# Fitting an antibody to a charged site on D-dopachrome decarboxylase

This site mixes lysines and glutamates with nonpolar side chains across helices and neighbouring loops. A binder has to cover the oily parts without stripping water from a charge it cannot pair, and a group that attracts one residue may repel the next. The target is D-dopachrome decarboxylase from scallops (Pectinidae), and the binder is an antibody Fv. Every structure and effect described here is predicted, and none is measured.

Target sequence: MPFIMCYTNLTKDKLPDEFAKWISELVSEVLTKPMEKITTTVSTDIDMMRMGSSGPTMMVQIHSIGVFDAERNPGYTEKFIKAIHEKLEVPPNRVVLQYLPVDKVMVGNVP

Starting design: VH: EVQLQQSGAELVKPGASVKLSCTASGFTSTMSDYHWVKQRPEQGLEWIGRILPFNGRTKYDPKFQGKATITADTSSNSAYLQLSSLTSEDTAVYYCSRERFVIALHYWGQGTLVTVSA VL: DIQMTQSPSSLSASLGGKVTITCKASQDIGIDVAWYQHKPGKGPRLLIHYQYKLQPGIPSRFSGSGSGRDYSFSISNLEPEDIATYYCLQDLLGDTFGGGTKLEIK

Folding the sequences together gives this model.
């Protein structure tokens, strides 16, 4: 069950109305995880700094079971950065991915 | 269930302009680019360019810069390709295609034949 | 601009056989390669994305591989329905098709 935490200093008007849906669909496709297993939170208009600048920035934390390792992660990063840069005009070096492996027993939800 | 319906065949004279349309059904995302692709008789596929409906931003292959203009109308779930200063080299089938997530050219229309003839 | 050099331009093979088509990119494009099938009178059909990922409903006899600048696409156990023109596409920077490979079955 993937959990997605998206943080950006972009204002809400720079994002589509269905941004949480869009980012969830992107992660679903890149990780090959079903949409119905994805929970997504988006925080916009927040104070962010990266590389000494407060310019447009997006951080995406992705918690998921069994998809992250040294061999696969670089390919994921390339796809996420490309999509976010092309759609939202965030500079590639200001898109940050954090991959957080999850054990199934650490997820609590109603069956 | 996703369909891209393209406008009908065009017979036009050299020097004129033409505007082709592509209307999507079963799919309404403004974050999904429209793409246009050209195929001349007995030739391969050539990517022309794309548009992001969300903000109208376009990108063109340099070969088509100045020749092609791509626009979109989110209210009608449609995109358009305008070709200017037509010559015989513009005689081709023009395909509309639409992105699905990270797959740029996933959905395809049936193609529109443009014939440029004196 | 990224160029895609596809070879061969045409191919003739027997039913049940195997064919391999190659594309060479003018620069490193990683896994940003797709393969399309195009039959007359229809729009192209996506077979493979991310150089290896087979689309839903596409038979496993289709496969892709490669990295960097050199990519391969193969069809094993050729069937009559495989008669088509095949294209590679790079989508790292813009979108560029290879020149196409016309497959015939004799």
């Amino acid at each position: 069950m993937p959990f997605i935490m998206c943080y950006t200093n972009l204002t809400k008007d720079k994002l589509p109305d269905e941004f949480a849906k869009w980012i969830s669909e992107l992660v679903s496709e890149v990780l090959t995880k079903p949409m119905e297993k994805i929970t997504t939170t988006v925080s916009t208009d927040i104070d962010m700094m990266r590389m000494g600048s407060s310019g447009p920035t997006m951080m995406v934390q992705i918690h998921s079971i069994g998809v992250f390792d040294a061999e696969r992660n670089p390919g994921y990063t390339e796809k996420f950065i490309k999509a976010i840069h092309e759609k939202l005009e965030v500079p590639p070096n200001r898109v940050v991915l954090q991959y957080l492996p999850v054990d199934k027993v650490m997820v609590g939800n109603v069956p | 269930e996703v369909q891209l319906q393209q406008s009908g065949a065009e017979l036009v004279k050299p020097g004129a302009s033409v505007k082709l349309s592509c209307t999507a059904s079963g799919f309404t995302s403004t974050m999904s680019d429209y793409h246009w692709v050209k195929q001349r008789p007995e030739q391969g596929l050539e990517w022309i360019g794309r548009i992001l409906p969300f903000n109208g931003r376009t990108k063109y292959d340099p070969k088509f810069q100045g020749k092609a203009t791509i626009t979109a109308d989110t209210s009608s779930n449609s995109a358009y390709l305008q070709l200017s200063s037509l010559t015989s080299e513009d005689t081709a089938v023009y395909y509309c295609s639409r992105e699905r997530f990270v797959i740029a050219l996933h959905y395809w229309g049936q193609g529109t034949l443009v014939t440029v003839s004196a | 601009d990224i160029q895609m050099t596809q070879s061969p331009s045409s191919l003739s093979a027997s039913l049940g056989g195997k064919v391999t088509i190659t594309c060479k990119a003018s620069q490193d494009i990683g896994i940003d390669v797709a393969w399309y099938q195009h039959k007359p009178g229809k729009g192209p059909r996506l077979l493979i994305h991310y150089q290896y990922k087979l689309q839903p409903g596409i038979p496993s006899r289709f496969s892709g591989s490669g990295s960097g600048r050199d990519y391969s696409f193969s069809i094993s156990n050729l069937e009559p329905e495989d008669i088509a023109t095949y294209y590679c596409l790079q989508d790292l920077l813009g979108d560029t098709f290879g020149g196409g490979t016309k497959l015939e079955i004799k």

Numbering runs sequentially along each chain rather than by an antibody scheme. Binder residues carry VH or VL, and residues without a prefix belong to the target. Each candidate is made from the running best, initially the starting design.

## Candidate 1

Q: Is predicted binding up, down or flat after VH Met31→Leu/VH Phe101→Asn?

A: Down, by a lot. VH Leu31 keeps methionine's contacts with Pro16, Trp22 and Lys87 and adds Phe19. VH Asn101 gives up packing against Glu29, but touches Leu26 and hydrogen-bonds to the Glu25 backbone. These contacts do not readily explain the loss, and either swap could be responsible.

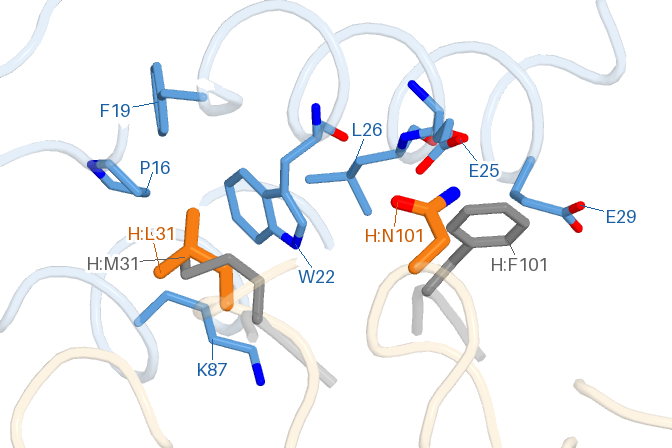
VH Met31→Leu/VH Phe101→Asn near Pro16, Trp22, Glu25 and Lys87, with old side chains gray, new ones orange and target residues blue. Each close-up shows one of several predicted models, with close polar atoms joined by dashes; the text follows the consensus of the predictions, so the two can differ.

## Candidate 2

Q: Would VH Phe54→Leu/VL Tyr50→Phe/VL Leu92→Phe likely compromise the binder's hold?

A: Yes, the predicted hold loosens. VH Phe54 lies across Lys14, Leu15 and Pro16, whereas leucine reaches only Pro16. VL Phe50 still rests against Lys79, and VL position 92 stays peripheral. Losing the broad VH ring is a plausible cause, despite new contacts with Glu29 elsewhere.

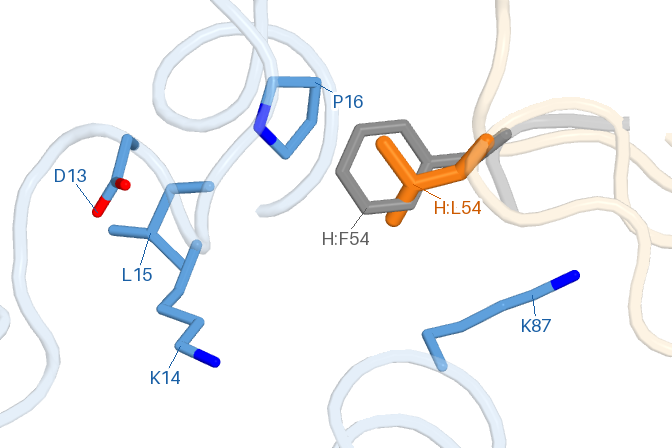
VH Phe54→Leu beside target Lys14, Leu15 and Pro16.

## Candidate 3

Q: Is there any binding penalty from VH Phe54→Thr/VH Phe101→Leu/VL Leu92→Phe?

A: Yes, a large predicted penalty. The binder cannot be placed reliably, so its new contacts are unknown. Threonine may be too small to cover Lys14 through Pro16, but the ring against Glu25 and Glu29 goes at the same time, and no swap is isolated.

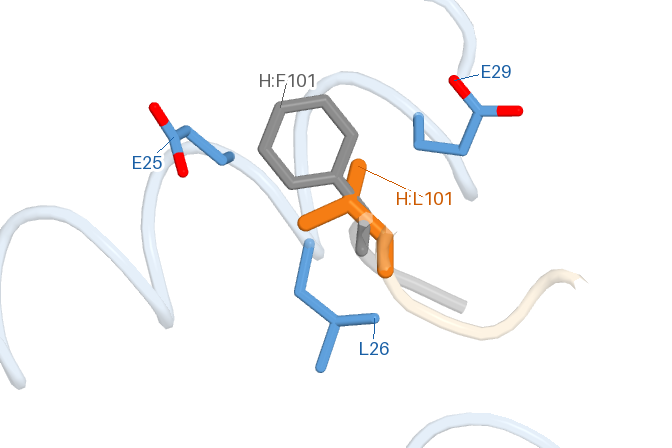
VH Phe101→Leu with target Glu25, Leu26 and Glu29.

## Candidate 4

Q: Is there any binding benefit from VH Met31→Gln?

A: None. It is a large predicted liability, leaving no trustworthy pose. VH Met31, in CDR-H1, nestles against Pro16, Trp22 and Lys87. Glutamine has similar length but ends in a polar amide, which suggests that this patch needs a nonpolar partner.

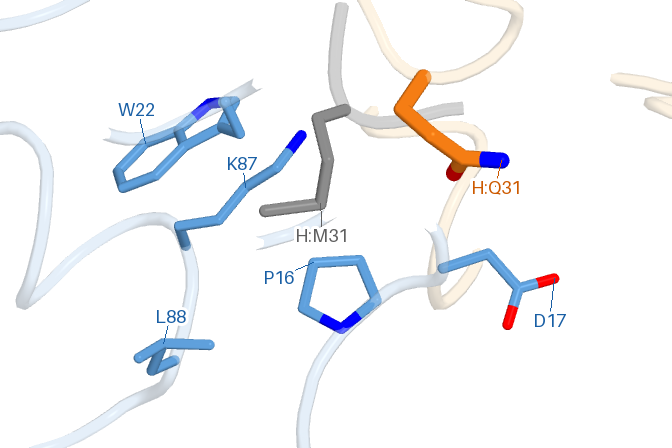
VH Met31→Gln among target Pro16, Trp22, Lys87 and Leu88.

## Candidate 5

Q: At a best estimate, does VH Met31→Phe/VH Phe54→Tyr/VH Arg57→Lys strengthen, weaken or preserve binding?

A: It greatly weakens binding, by this estimate. The original residues reach from the Pro16 patch to Glu89, where VH Arg57 forms a salt bridge. Each swap looks conservative, yet together they yield no dependable pose. Extra bulk near Pro16 is one possible reason.

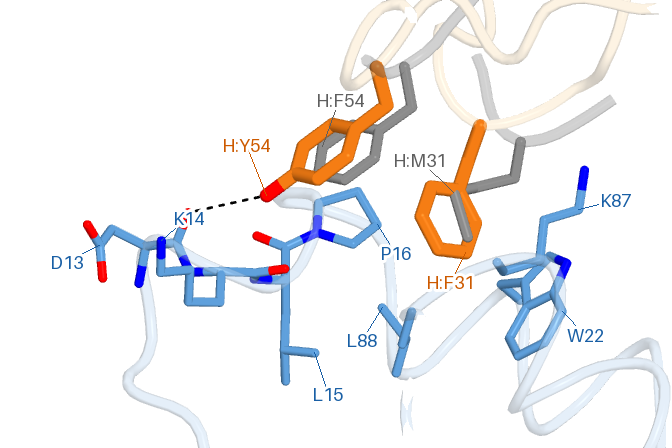
VH Met31→Phe/VH Phe54→Tyr around target Lys14, Pro16, Trp22 and Lys87.

## Candidate 6

Q: What is the net effect on binding when the running best takes VH Phe101→Leu/VL Lys53→Glu?

A: A predicted net gain, and this becomes the running best. VH Leu101 keeps the packing against Glu25 and Glu29. In CDR-L2, the charge reversal trades a salt bridge to Glu29 for one to Lys79. That pairing may suit the loop better, though the swaps cannot be credited separately.

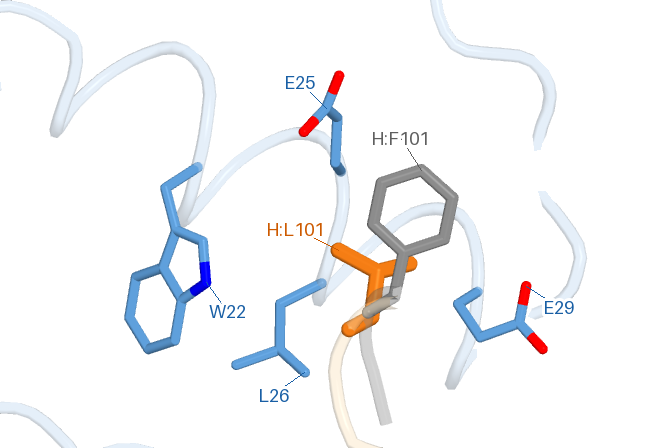
VH Phe101→Leu alongside target Trp22, Glu25, Leu26 and Glu29.

## Candidate 7

Q: Up, down or flat: where does predicted binding go after VL Leu92→Lys?

A: Up, and the swap is carried forward. This CDR-L3 position only grazes Lys82 and Glu86 before and after, so its own contacts do not explain the gain. The effect may be indirect, since VH Leu101 now reaches Trp22 and Leu26, and VH Ile103 meets Lys82.

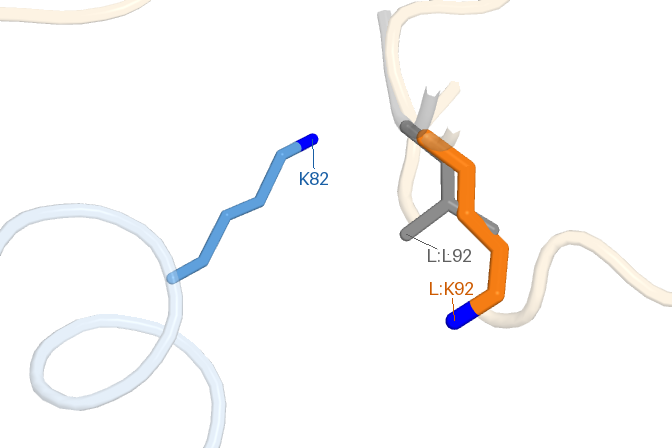
VL Leu92→Lys near target Lys82.

## Candidate 8

Q: Would VH Phe54→Gln/VH Ile103→Gln/VL Tyr50→Gln likely compromise the hold on the target?

A: Yes, severely, according to the prediction. VH Gln54 retains only Pro16, VH Gln103 lets go of Lys82, and VL Gln50 stays against Lys79. Elsewhere, the salt bridge from VH Arg50 to Glu86 disappears. Flexible amides probably make poor substitutes for nonpolar packing surfaces here.

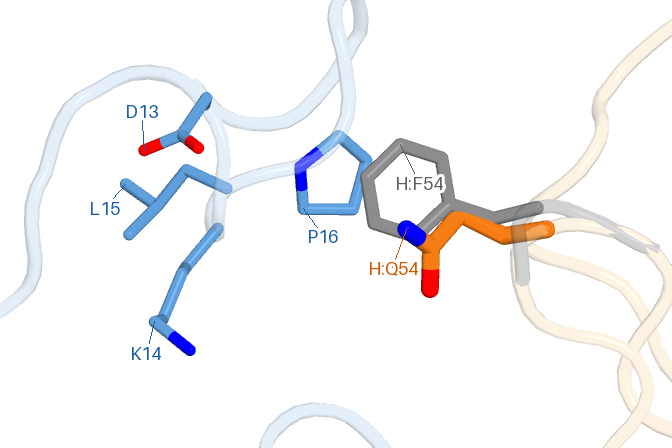
VH Phe54→Gln beside target Asp13 through Pro16.

## Candidate 9

Q: Does VL Glu53→Asp carry any binding penalty?

A: None is predicted, and no bonus either. The shorter aspartate still forms the salt bridge to Lys79, and VL Ile31 gains contact with that lysine. Charge seems to matter more than reach at this position. The running best keeps VL Glu53.

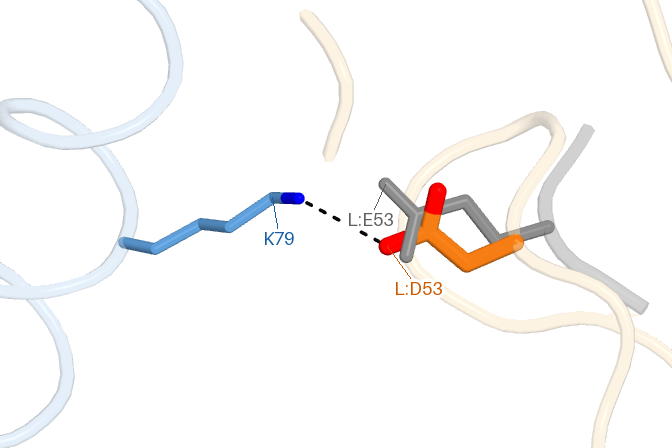
VL Glu53→Asp with target Lys79.

## Candidate 10

Q: Does VH Phe54→Trp/VH Val102→Asp/VL Asp91→Glu bring any binding benefit?

A: None. It is a major predicted liability, and no reliable complex emerges. VH Val102 normally sits against Ala83 and Lys87, where burying a carboxylate could be costly. The larger ring might also crowd Pro16, or the longer acid might disturb the bridge to Lys82.

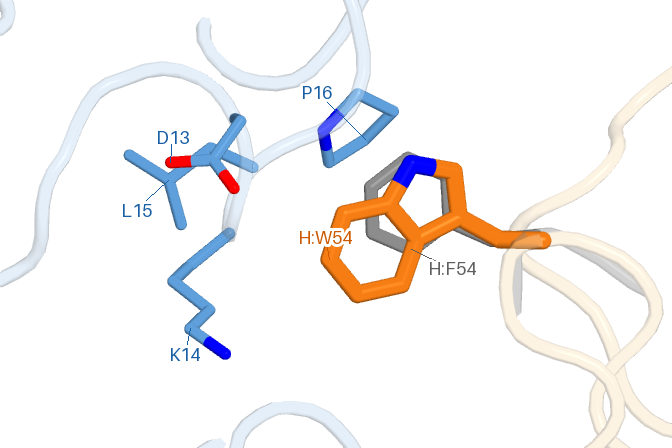
VH Phe54→Trp near target Asp13 through Pro16, with the variant laid onto the earlier design's pose.

## Candidate 11

Q: Is VH Tyr34→Phe/VH Leu101→Tyr/VL Asp32→Asn expected to strengthen, weaken or preserve binding?

A: It strengthens binding, by this estimate, and all three swaps join the running best. In CDR-H3, VH Tyr101 covers Trp22, Glu25 and Leu26 as leucine does, while its backbone hydrogen bond moves from Trp22 to Glu29. VL Asn32 exchanges a salt bridge with Lys82 for a hydrogen bond to Glu78, perhaps easing repulsion between acids. VH Phe34 makes no lasting target contact. Nearby, VH Met31 gains Leu88, and VH Val102 moves from Ala83 and Lys87 to Glu29. The credit belongs to the set.

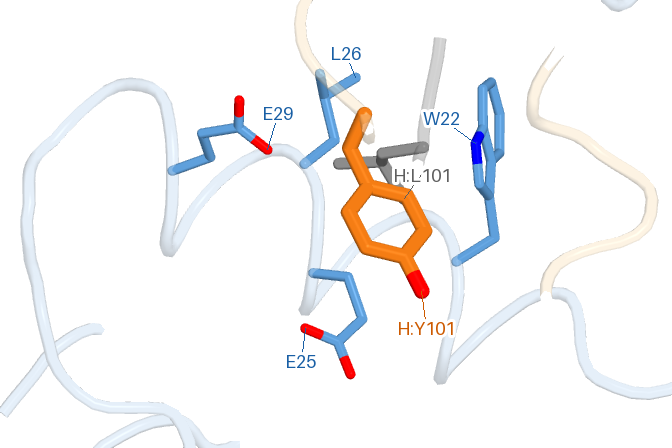
VH Leu101→Tyr with target Trp22, Glu25, Leu26 and Glu29.

## Candidate 12

Q: What is the net effect on binding of VH Ile103→Ser/VL Asn32→Glu?

A: A large predicted net loss. VH Ile103 spans Lys82, Ala83, Glu86 and Lys87, whereas serine only hydrogen-bonds to Lys82. VL Glu32 leaves Glu78 to form a salt bridge with Lys82, and VH Tyr101 loses Trp22. The new polar bonds apparently cannot repay the lost packing.

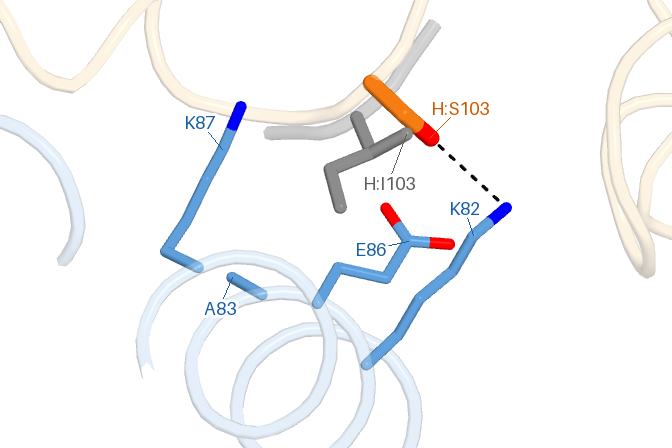
VH Ile103→Ser beside target Lys82, Ala83, Glu86 and Lys87.

## Candidate 13

Q: After VH Val102→Ile/VL Glu53→Lys, is modelled binding up, down or flat?

A: Sharply down. The pose shifts, with VL Lys53 abandoning Lys79 for hydrogen bonds to Thr32 and the Glu29 backbone. VH position 102 moves from Glu29, Val30 and Lys79 to Ala83 and Lys87, and VH Tyr101 loses Trp22 and Leu26. Repulsion from Lys79 would fit candidates 6 and 9, although the bulkier isoleucine may contribute.

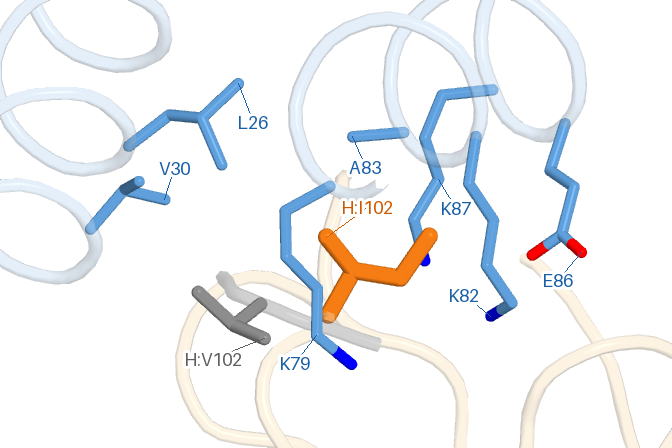
VH Val102→Ile among target Val30, Lys79, Ala83 and Lys87.

## Candidate 14

Q: Is VH Met31→Ser/VH Ile103→Asp likely to compromise the binder's hold?

A: Yes, a far weaker hold is predicted, with no credible pose. The swaps remove nonpolar side chains from the Pro16 and Trp22 patch and from the helix around Ala83. The result echoes the polar replacements in candidates 4, 8 and 12.

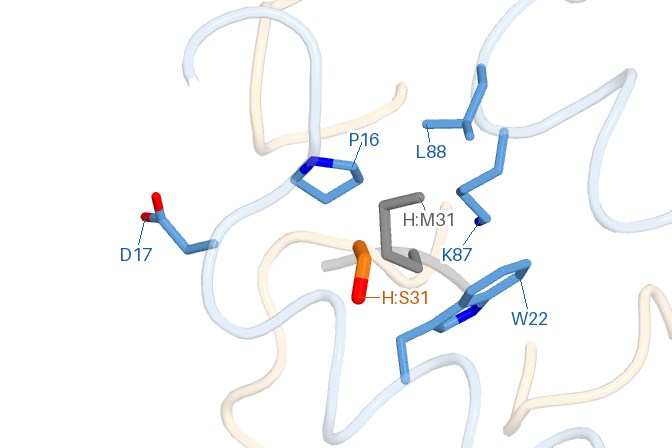
VH Met31→Ser near target Pro16, Trp22, Lys87 and Leu88.

## Candidate 15

Q: Any binding penalty from VH Arg57→Tyr/VH Ile103→Lys/VL Asp91→Tyr?

A: Yes, a heavy predicted penalty. The binder shifts, and none of the new residues holds steady contact with the target. The salt bridges from VH Arg57 to Glu89 and from VL Asp91 to Lys82 vanish, as does the isoleucine's packing. Lys82 and Lys87 may also repel the incoming lysine.

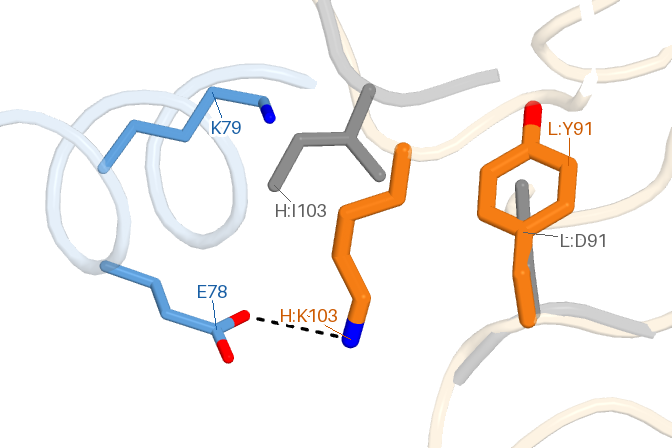
VH Ile103→Lys/VL Asp91→Tyr with target Glu78 and Lys79, the old binder laid onto the new pose.

## Candidate 16

Q: Any binding benefit from VH Arg57→Lys/VL Gln51→Asn/VL Lys92→Leu?

A: None. The computed liability is large. VH Lys57 preserves the Glu89 salt bridge but lacks arginine's hydrogen bond to the Glu86 backbone. VL position 51 stays off the target, and VL Leu92 merely brushes it, while VH Tyr101 loses Trp22 and Leu26. Both the missing bond and the reversal of candidate 7 may matter.

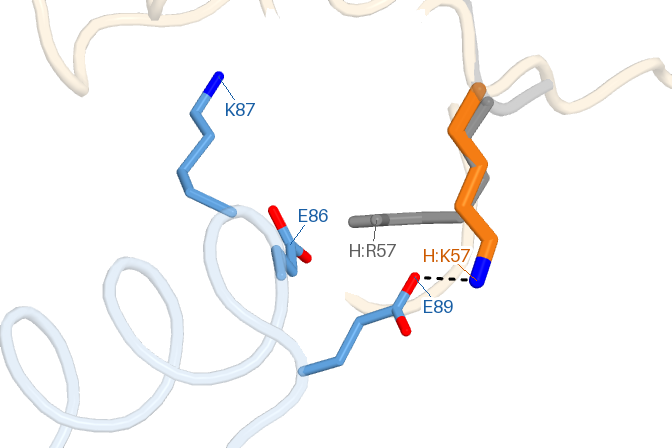
VH Arg57→Lys beside target Glu86, Lys87 and Glu89.

## Candidate 17

Q: What is the best estimate for VH Arg50→Gln: stronger, weaker or preserved binding?

A: Much weaker, by this estimate. Neutral glutamine loses the salt bridge from CDR-H2 to Glu86 and finds no stable replacement. VH Tyr101 also loses Trp22, Leu26 and its backbone bond to Glu29, suggesting that the bridge helps seat the neighbouring loop.

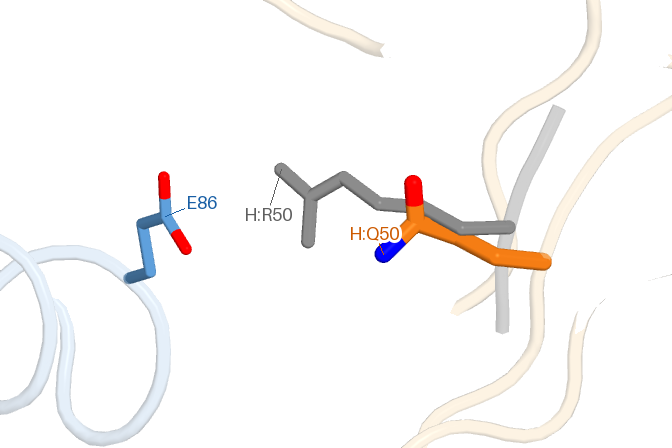
VH Arg50→Gln with target Glu86.

## Candidate 18

Q: What is the net effect on binding when the running best takes VH Arg100→Ser?

A: A predicted net loss. This CDR-H3 arginine lies against Glu29 and pairs with its charge, while serine scarcely reaches it. VH Val102 also loses Lys79. Length and positive charge probably both help here.

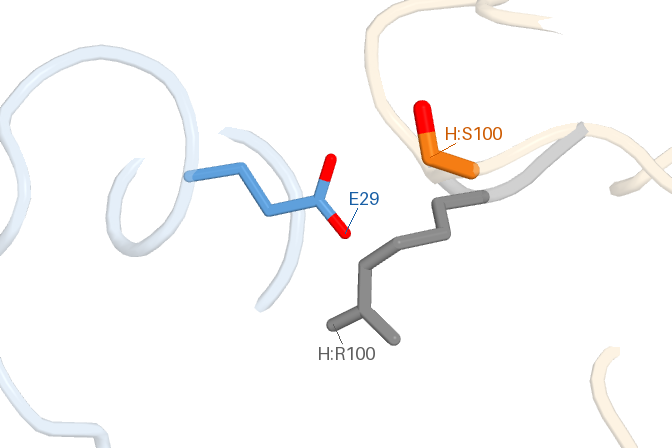
VH Arg100→Ser near target Glu29.

## What this target wants

The overall best is candidate 11, with a confidently modelled interface and far better predicted binding than the start. It carries VH Tyr34→Phe/VH Phe101→Tyr/VL Asp32→Asn/VL Lys53→Glu/VL Leu92→Lys.

Final design: VH: EVQLQQSGAELVKPGASVKLSCTASGFTSTMSDFHWVKQRPEQGLEWIGRILPFNGRTKYDPKFQGKATITADTSSNSAYLQLSSLTSEDTAVYYCSRERYVIALHYWGQGTLVTVSA VL: DIQMTQSPSSLSASLGGKVTITCKASQDIGINVAWYQHKPGKGPRLLIHYQYELQPGIPSRFSGSGSGRDYSFSISNLEPEDIATYYCLQDKLGDTFGGGTKLEIK

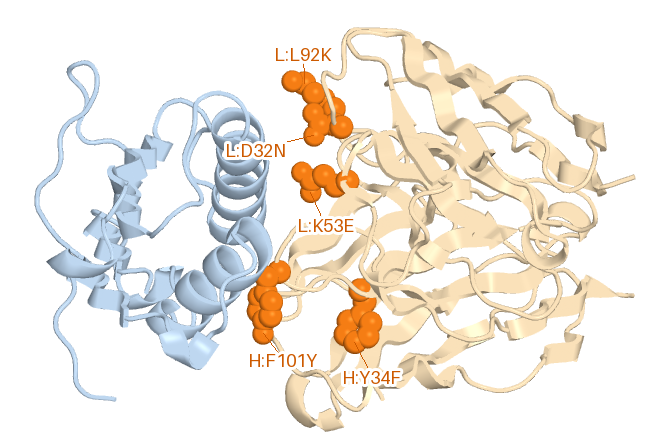
The whole final complex, with the target pale blue, the binder pale orange and side chains that differ from the start as orange spheres.

The predictions favor nonpolar and aromatic packing from VH. VH Met31 sits against Pro16 and Trp22, VH Phe54 across Lys14 through Pro16, VH Tyr101 over Trp22 and Leu26, VH Val102 by Val30, and VH Ile103 around Ala83. Of these, only VH Met31 is tested alone.

Around that packing, they favor matched charges: VH Arg50 with Glu86, VH Arg57 with Glu89, VH Arg100 with Glu29, VL Asp91 with Lys82, and either acid at VL position 53 with Lys79. VH Asp33 and VH Glu99 pair with Lys87 but are never varied. At the edge, neutral VL Asn32 meets Glu78, and lysine is preferred to leucine at VL position 92.

The predictions argue against small or amide side chains on the packing patches, and against removing the arginines that face glutamates. Even conservative swaps deserve caution in combination, because a new hydrogen bond or a preserved salt bridge can coincide with lost packing elsewhere.